# A nanobody against a SnoaL-like domain-containing protein

Target, a SnoaL-like domain-containing protein from Actinomycetes: MTSEIPATVTEFITAVNRHDETAVLDAFTDDGFVDDWGRIFPDRASIKAWSDVEFIGANGTMTVTSTAVDENTVTVIADWRSSHANGLSSFVFDVAGDKIASMTIREG

Starting nanobody, numbered sequentially along its chain: QLQLVESGGGLVQAGGSMRLSCAASRNIADFIMGWHRQAPGKQRELVAKIRYKYARYADSVKGRFTISRDNTKNTVYLQMNSLKVEDTAVYYCAAFDIWIPQKYWGQGTQVTVSS

Predicted starting complex, target first:
């Protein structure tokens, strides 16, 4: 079960699951990026465009099945459900203070 | 399995520069690479990490240290400028596998900064 993950990541997951895209975008550092299976979205505008189609705009939800923390690197394995894609996914967060420097999505 | 071997450490005078290298036994494109250090009597601390071209640094080294990577050589570097006595530590290369989340450590290289 989940334990000891940073509030930054917990708050991000909550924002995703309530589909609060502004909160999701605001969670990233100014130079934060998303890596979705090798597709890089390197700024707020590109993350928003991706999110509108594949993430928040697809009404996606994360149901967390396990977590691991290694200093500022947080791995979340979650069942991802959306109108765009479904499946067990790995979300690796690089946390910088109270913000996310990157989110990397791979198979769970 | 990933093997990491650090090199480039040694003795340097305060104000000097030194470059550490970390050779990886295979492709590091899908790893978060980093440098940590452990001074005598202290816990190991993050110095710098890099993913693709995105680098982050501990506050104590910002502006003085630069992490970089050369994926064609499977090598990560730490350029250390304006060295201070308090930078004296064993420096460790670390790699975090994004696909199968697991962290790997090198054996460390000693950096000693003399006043």
């Amino acid at each position: 079960m989940t334990s000891e993950i940073p509030a930054t990541v917990t708050e991000f997951i909550t924002a995703v699951n309530r589909h609060d895209e502004t909160a999701v975008l605001d969670a990233f550092t100014d130079d934060g990026f998303v890596d979705d299976w090798g597709r890089i979205f390197p700024d707020r505008a590109s993350i928003k465009a991706w999110s509108d189609v594949e993430f928040i705009g697809a009404n996606g939800t994360m149901t967390v099945t396990s977590t691991a923390v290694d200093e500022n690197t947080v791995t979340v394995i979650a069942d991802w459900r959306s109108s765009h894609a479904n499946g067990l996914s790995s979300f690796v967060f690089d946390v910088a203070g109270d913000k996310i420097a990157s989110m990397t999505i791979r198979e769970g | 399995q990933l093997q990491l071997v650090e090199s480039g450490g040694g003795l340097v005078q305060a104000g000097g520069s030194m470059r550490l290298s970390c050779a990886a036994s295979r492709n590091i494109a899908d790893f978060i690479m980093g440098w940590h250090r452990q001074a005598p009597g202290k816990q190991r601390e993050l110095v710098a990490k890099i993913r693709y071209k995105y680098a982050r640094y501990a506050d104590s080294v910002k502006g003085r240290f630069t992490i970089s990577r050369d994926n064609t050589k499977n090598t990560v570097y730490l350029q250390m400028n304006s060295l201070k006595v308090e930078d004296t530590a064993v420096y460790y290369c670390a790699a975090f596998d994004i696909w199968i989340p697991q962290k790997y450590w090198g054996q460390g290289t000693q950096v000693t900064v003399s006043s």

All structures and binding outcomes here are computed predictions, not laboratory measurements.

## The CDR loops and the target's strands

The first mutant is Arg51→Thr/Phe96→Gln. In the starting design, the current lead, Arg51 of CDR2 touches target Phe33, forms a salt bridge with Asp35 and hydrogen-bonds to Thr104, close to the like charge of Arg106. Phe96 of CDR3 rests against target Thr73. Computed binding goes down sharply. No reliable pose emerges, and the two mutations' effects cannot be separated.

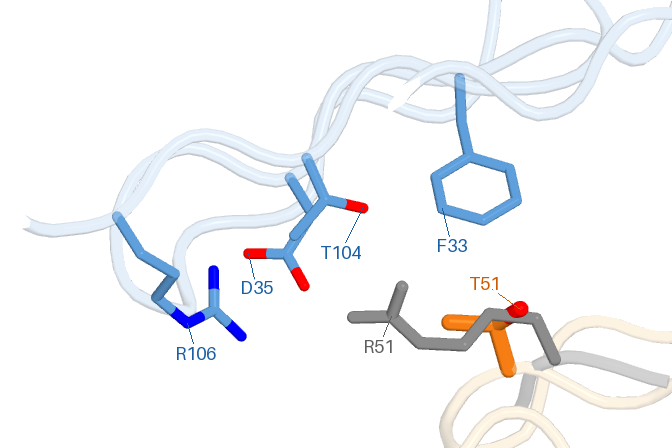
Arg51→Thr, with the old side chain in gray, the new one in orange, and target Phe33, Asp35, Thr104 and Arg106 in blue. Each close-up shows one of several predicted models, with close polar atoms joined by dashes; the discussion ignores those that don't recur across predictions.

Tyr52→Phe/Tyr54→Leu alters two CDR2 rings that touch target Phe33. Tyr52 also contacts target Ile40 and hydrogen-bonds to Asp35. This mutant is predicted to bind far worse. Its placement is uncertain, but losing the hydroxyl at 52, the ring at 54, or both may be responsible.

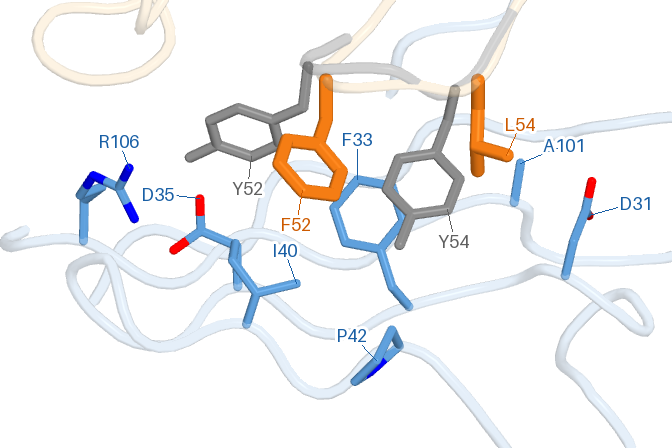
Tyr52→Phe/Tyr54→Leu beside target Phe33, Asp35 and Ile40.

In CDR1, Asp30→Tyr replaces a salt-bridge partner of target Arg106. Predicted binding is much weaker, with no dependable pose. The likely cost is the lost charge pair, which neutral tyrosine cannot supply.

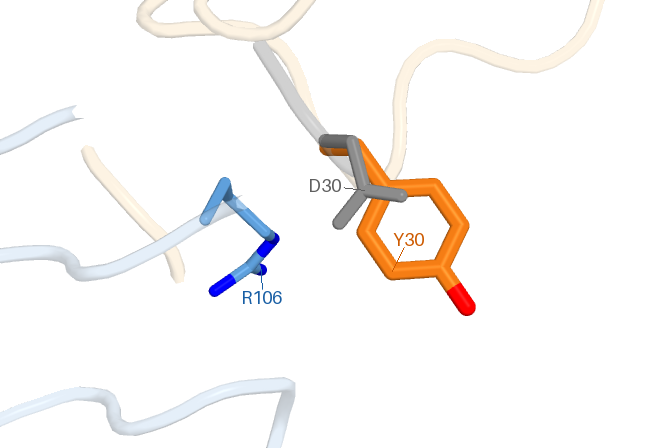
Asp30→Tyr beside target Arg106.

Arg51→Lys/Trp99→Gly changes the partner of target Asp35 and removes a CDR3 ring lying against target Trp37 and Arg106. The mutant is expected to be a weaker binder. Its contacts are unresolved; glycine may loosen the loop, or lysine may suit the site poorly.

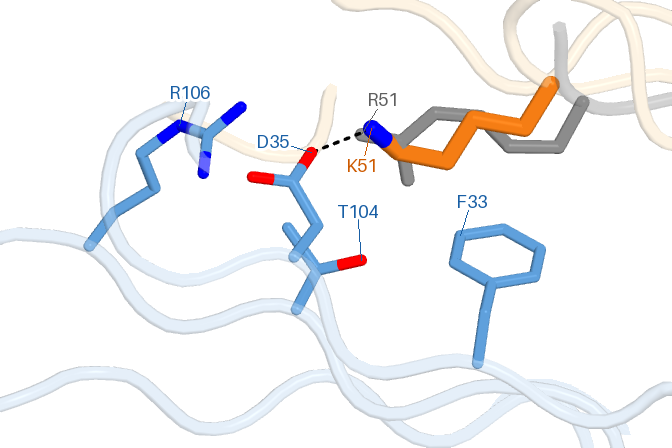
Arg51→Lys among target Phe33, Asp35, Thr104 and Arg106.

Lys103→Pro replaces a CDR3 residue that pairs with target Asp70 and Glu71. Computed binding falls steeply, and the nanobody has no clear placement. Proline both removes the positive charge and constrains the backbone, and either could matter.

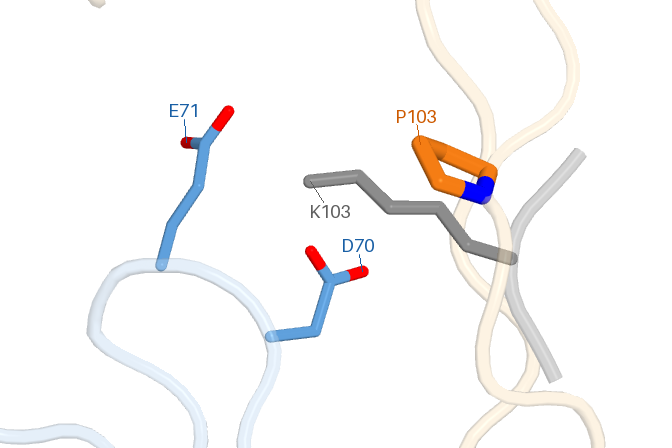
Lys103→Pro near target Asp70 and Glu71.

Arg51→Lys/Lys103→Asn changes the binder's partners for target Asp35 and for the acidic Asp70 and Glu71. By the model, this mutant is far less likely to bind. No pose is trustworthy, but the drop exceeds that of the other Lys51 mutant, which suggests that the charge at 103 matters.

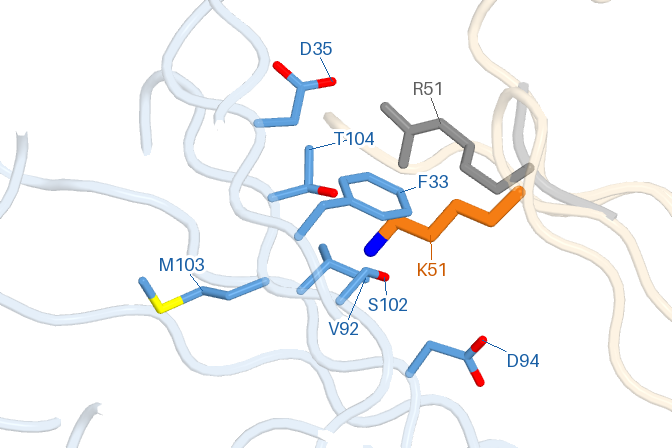
Arg51→Lys, laid onto the current lead's pose, near target Phe33, Asp35 and Thr104.

Arg51→Tyr/Tyr54→Phe alters two CDR2 residues touching target Phe33, one of them also paired with Asp35. Predicted binding is about the same, so the current lead stays. Tyr51 keeps the Phe33 contact and hydrogen-bonds to target Asp35 and Arg106, while Phe54 touches target Phe33, Ile40 and Pro42. The salt bridge from position 51 seems replaceable, at least in this combination.

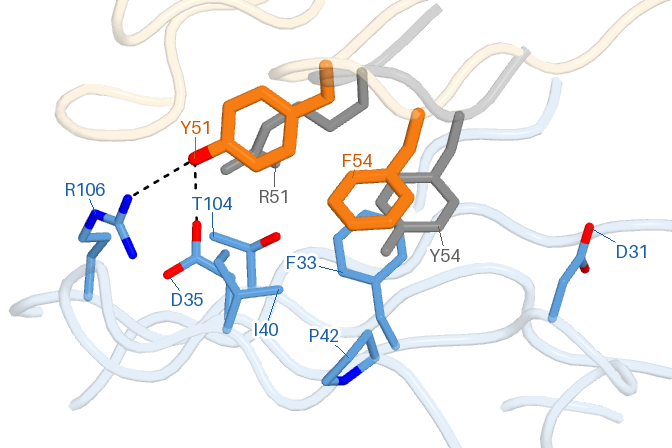
Arg51→Tyr/Tyr54→Phe with target Phe33, Asp35, Ile40, Pro42 and Arg106.

Arg56→Trp/Trp99→Gly again removes the ring beside target Trp37 and Arg106. It also replaces a CDR2 arginine that pairs with target Asp94 and touches Ala96 and Ala101. Computed binding goes down. The lost salt bridge may contribute, but without a credible pose or separate mutants the cause stays open.

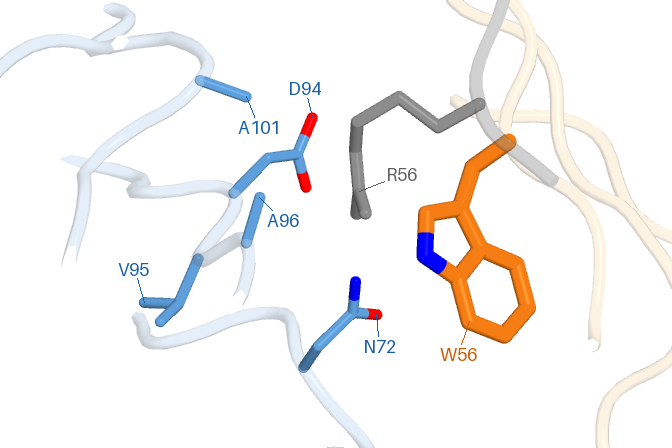
Arg56→Trp near target Asp94, Ala96 and Ala101.

In Lys49→Tyr/Tyr52→Lys, the original CDR2 lysine bonds to target Thr73 and Asp94, and the original tyrosine meets target Phe33, Asp35 and Ile40. A much weaker binder is expected. The new contacts are uncertain, but the exchange plausibly leaves an acid without its partner and a hydrophobic patch without its ring.

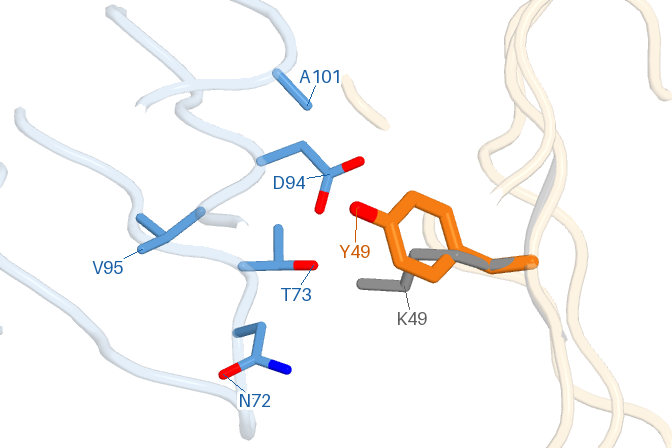
Lys49→Tyr, laid onto the current lead's pose, near target Thr73 and Asp94.

## The CDR3 tip and the flank of CDR2

Ile98→Val/Pro101→Leu changes two CDR3 residues: Ile98 touches target Thr104 and Arg106, and Pro101 touches target Thr75. The mutant is predicted to bind better and becomes the current lead. Val98 keeps the Thr104 contact and Leu101 reaches target Ser90 as well as Thr75, although Lys103 loses its bridge to target Glu71. Leucine may cover the strands more fully, but neither mutation can be credited alone.

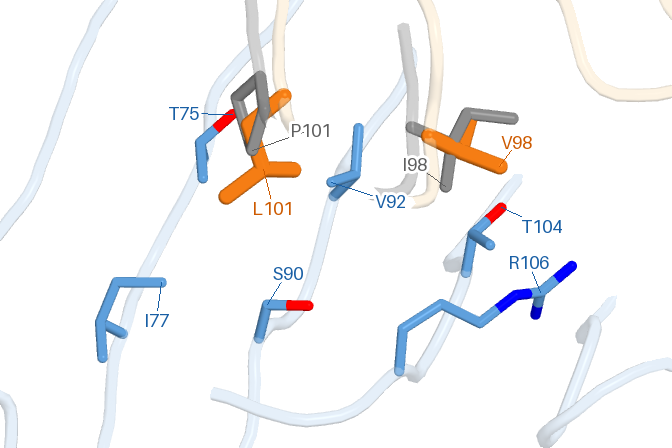
Ile98→Val/Pro101→Leu with target Thr75, Ser90, Thr104 and Arg106.

Val98→Phe enlarges the side chain resting on target Thr104. Predicted binding is weaker, even though the ring touches target Val92, Thr104 and Arg106. The contacts do not explain the loss; perhaps the site accommodates bulk poorly.

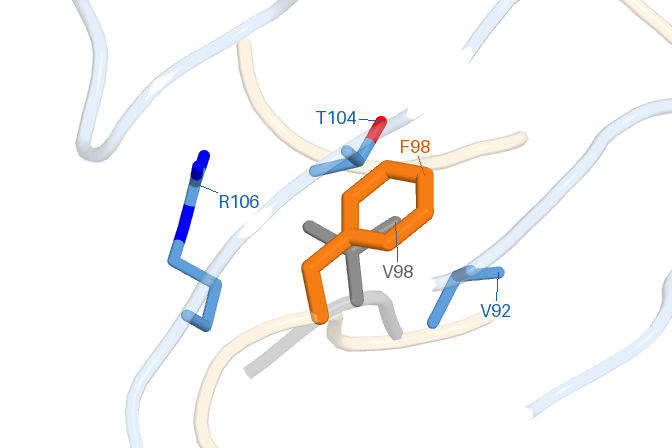
Val98→Phe against target Val92, Thr104 and Arg106.

Arg56→Ser shortens a residue that, in the current lead, lies against target Ala96. Computed binding drops greatly, leaving no convincing pose. Serine probably lacks the reach and charge suited to this region near target Asp94.

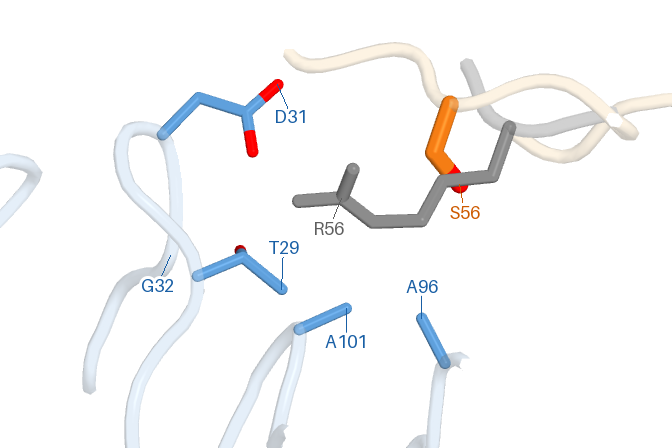
Arg56→Ser near target Asp31, Ala96 and Ala101.

Trp99→Asp puts an acid in place of the ring touching target Trp37 and Arg106. Predicted binding is essentially unchanged, and the current lead keeps tryptophan. Asp99 forms a salt bridge with target Arg106, which may offset the lost packing.

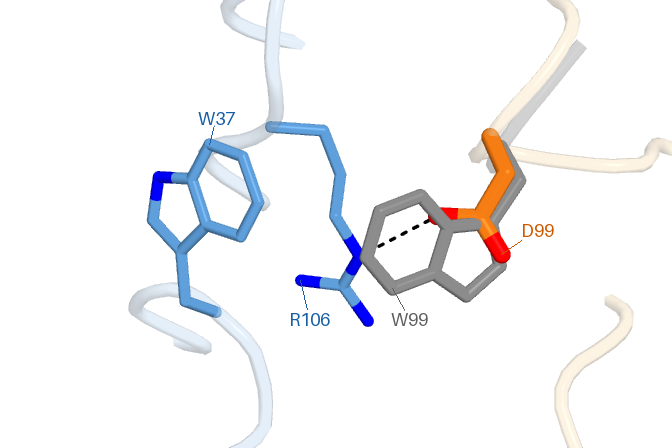
Trp99→Asp beside target Trp37 and Arg106.

Val98→Asp places an acid one position earlier, where valine contacts target Thr104. The mutant is predicted to bind far worse. Asp98 pairs with target Arg106, but binder Arg51 loses its hydrogen bond to target Thr104, and binder Lys103 its packing against target Asp70. A new salt bridge apparently cannot repay the cost of putting charge into a nonpolar contact and disturbing other interactions.

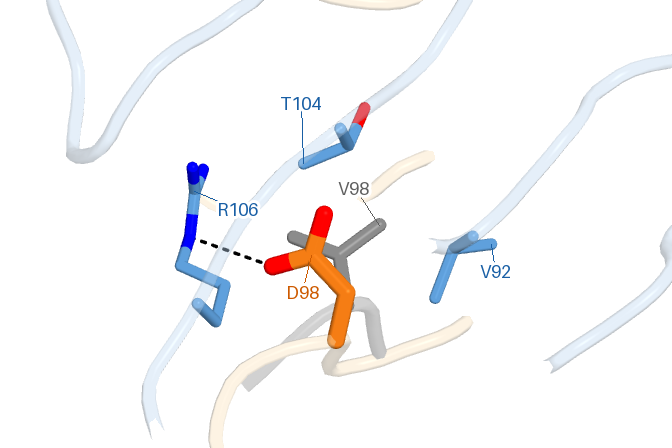
Val98→Asp with target Val92, Thr104 and Arg106.

Val98→Glu brings a longer acid to the same contact with target Thr104. Computed binding goes far down, and no firm pose results. Together, the two acids suggest that negative charge suits position 98 poorly at either length.

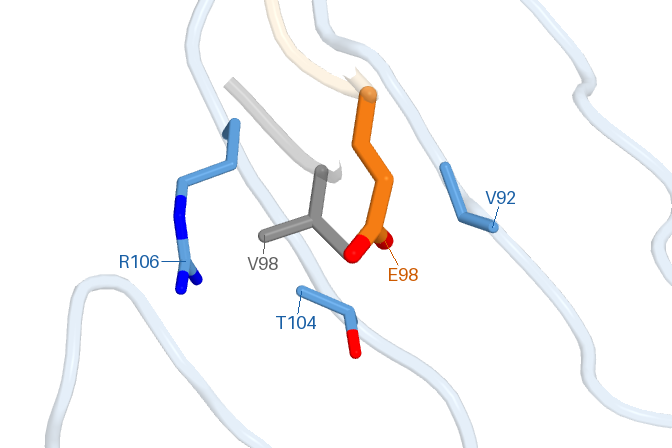
Val98→Glu with target Val92, Thr104 and Arg106.

## Around target Asp94 and Arg106

Ile32→Met changes a CDR1 residue that has no consistent contact with the target. Predicted binding is stronger, and the mutation joins Val98 and Leu101 in the current lead. Met32 touches target Asp94, probably because its flexible, unbranched chain reaches farther.

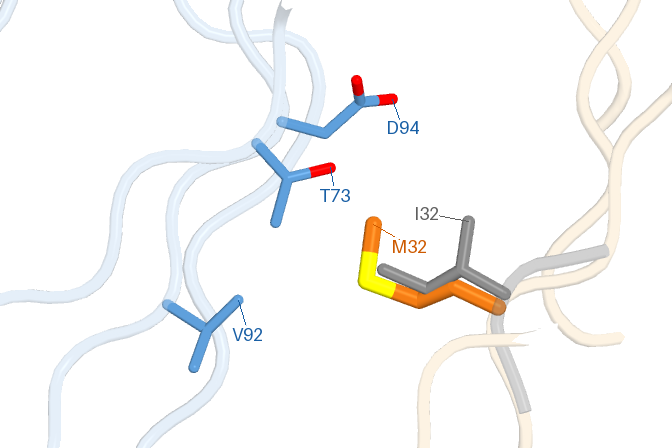
Ile32→Met near target Thr73, Val92 and Asp94.

Arg56→Tyr replaces an arginine that now pairs with target Asp94, touches Ala96 and hydrogen-bonds to the Val95 backbone. The model finds this mutant much less likely to bind and cannot place it reliably. As with serine, the likely problem is the loss of a long, positively charged hydrogen-bond donor.

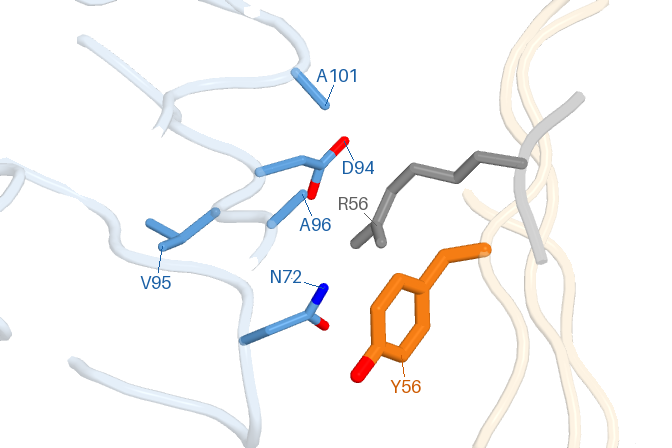
Arg56→Tyr near target Asp94, Val95 and Ala96.

Arg51→Gln neutralizes the residue that contacts target Phe33, Asp35 and Thor104 while sitting close to Arg106. Computed binding goes up, making this the current lead. Gln51 keeps the Phe33 contact and hydrogen-bonds to target Ser102 and Thr104. Binder Tyr52 loses its contact with target Phe33 but gains a hydrogen bond to Arg106. Relief of charge repulsion, along with the new hydrogen bonds, probably outweighs the lost salt bridge.

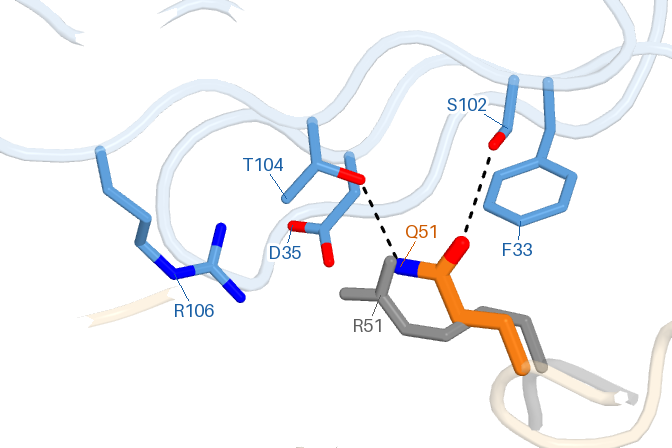
Arg51→Gln among target Phe33, Asp35, Ser102, Thr104 and Arg106.

Phe96→Ile/Trp99→Pro removes two CDR3 rings, the first against target Thr73 and Val92, the second against target Trp37 and Arg106. The mutant is expected to be a far weaker binder. With no reliable pose, lost packing and a loop distorted by proline both remain possible causes.

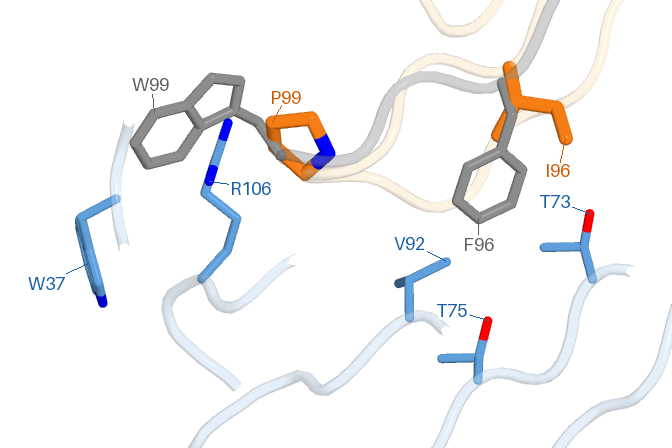
Phe96→Ile/Trp99→Pro with target Trp37, Thr73, Val92 and Arg106.

## The whole interface

The best design of the series carries Ile32→Met/Arg51→Gln/Ile98→Val/Pro101→Leu and is predicted to bind far better than the start, with a confidently modelled interface.

Its sequence: QLQLVESGGGLVQAGGSMRLSCAASRNIADFMMGWHRQAPGKQRELVAKIQYKYARYADSVKGRFTISRDNTKNTVYLQMNSLKVEDTAVYYCAAFDVWILQKYWGQGTQVTVSS

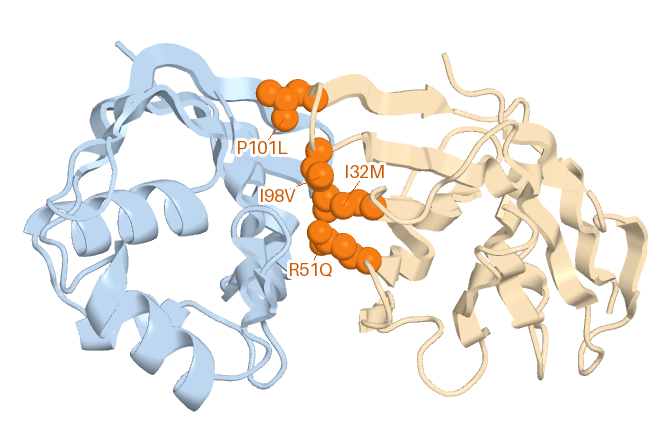
The final complex, with the target in pale blue, the binder in pale orange and the side chains that differ from the start as orange spheres.

The predictions favor positive binder residues facing the target's Asp94 and Asp70: Lys49 and Arg56 at the former, Lys103 at the latter. At position 51, close to target Arg106, they prefer neutral, hydrogen-bonding glutamine to arginine. Aromatic residues at 52 and 54 cover the target's patch around Phe33 and Ile40, and Phe96 covers target Thr73 and Val92. The evidence for these rings and for Lys49 comes only from double mutants.

In CDR3, the favored combination is a small hydrophobic residue at 98 with leucine at 101, while position 99 accepts either tryptophan or aspartate. In CDR1, the predictions favor Asp30 and Met32, although neither shows a steady target contact in the final model.

The changes they argue against are an acid or a bulky ring at 98, replacement of Arg56, loss of the charge at 30 or 103, and removal of the interface's aromatic rings without a compensating contact.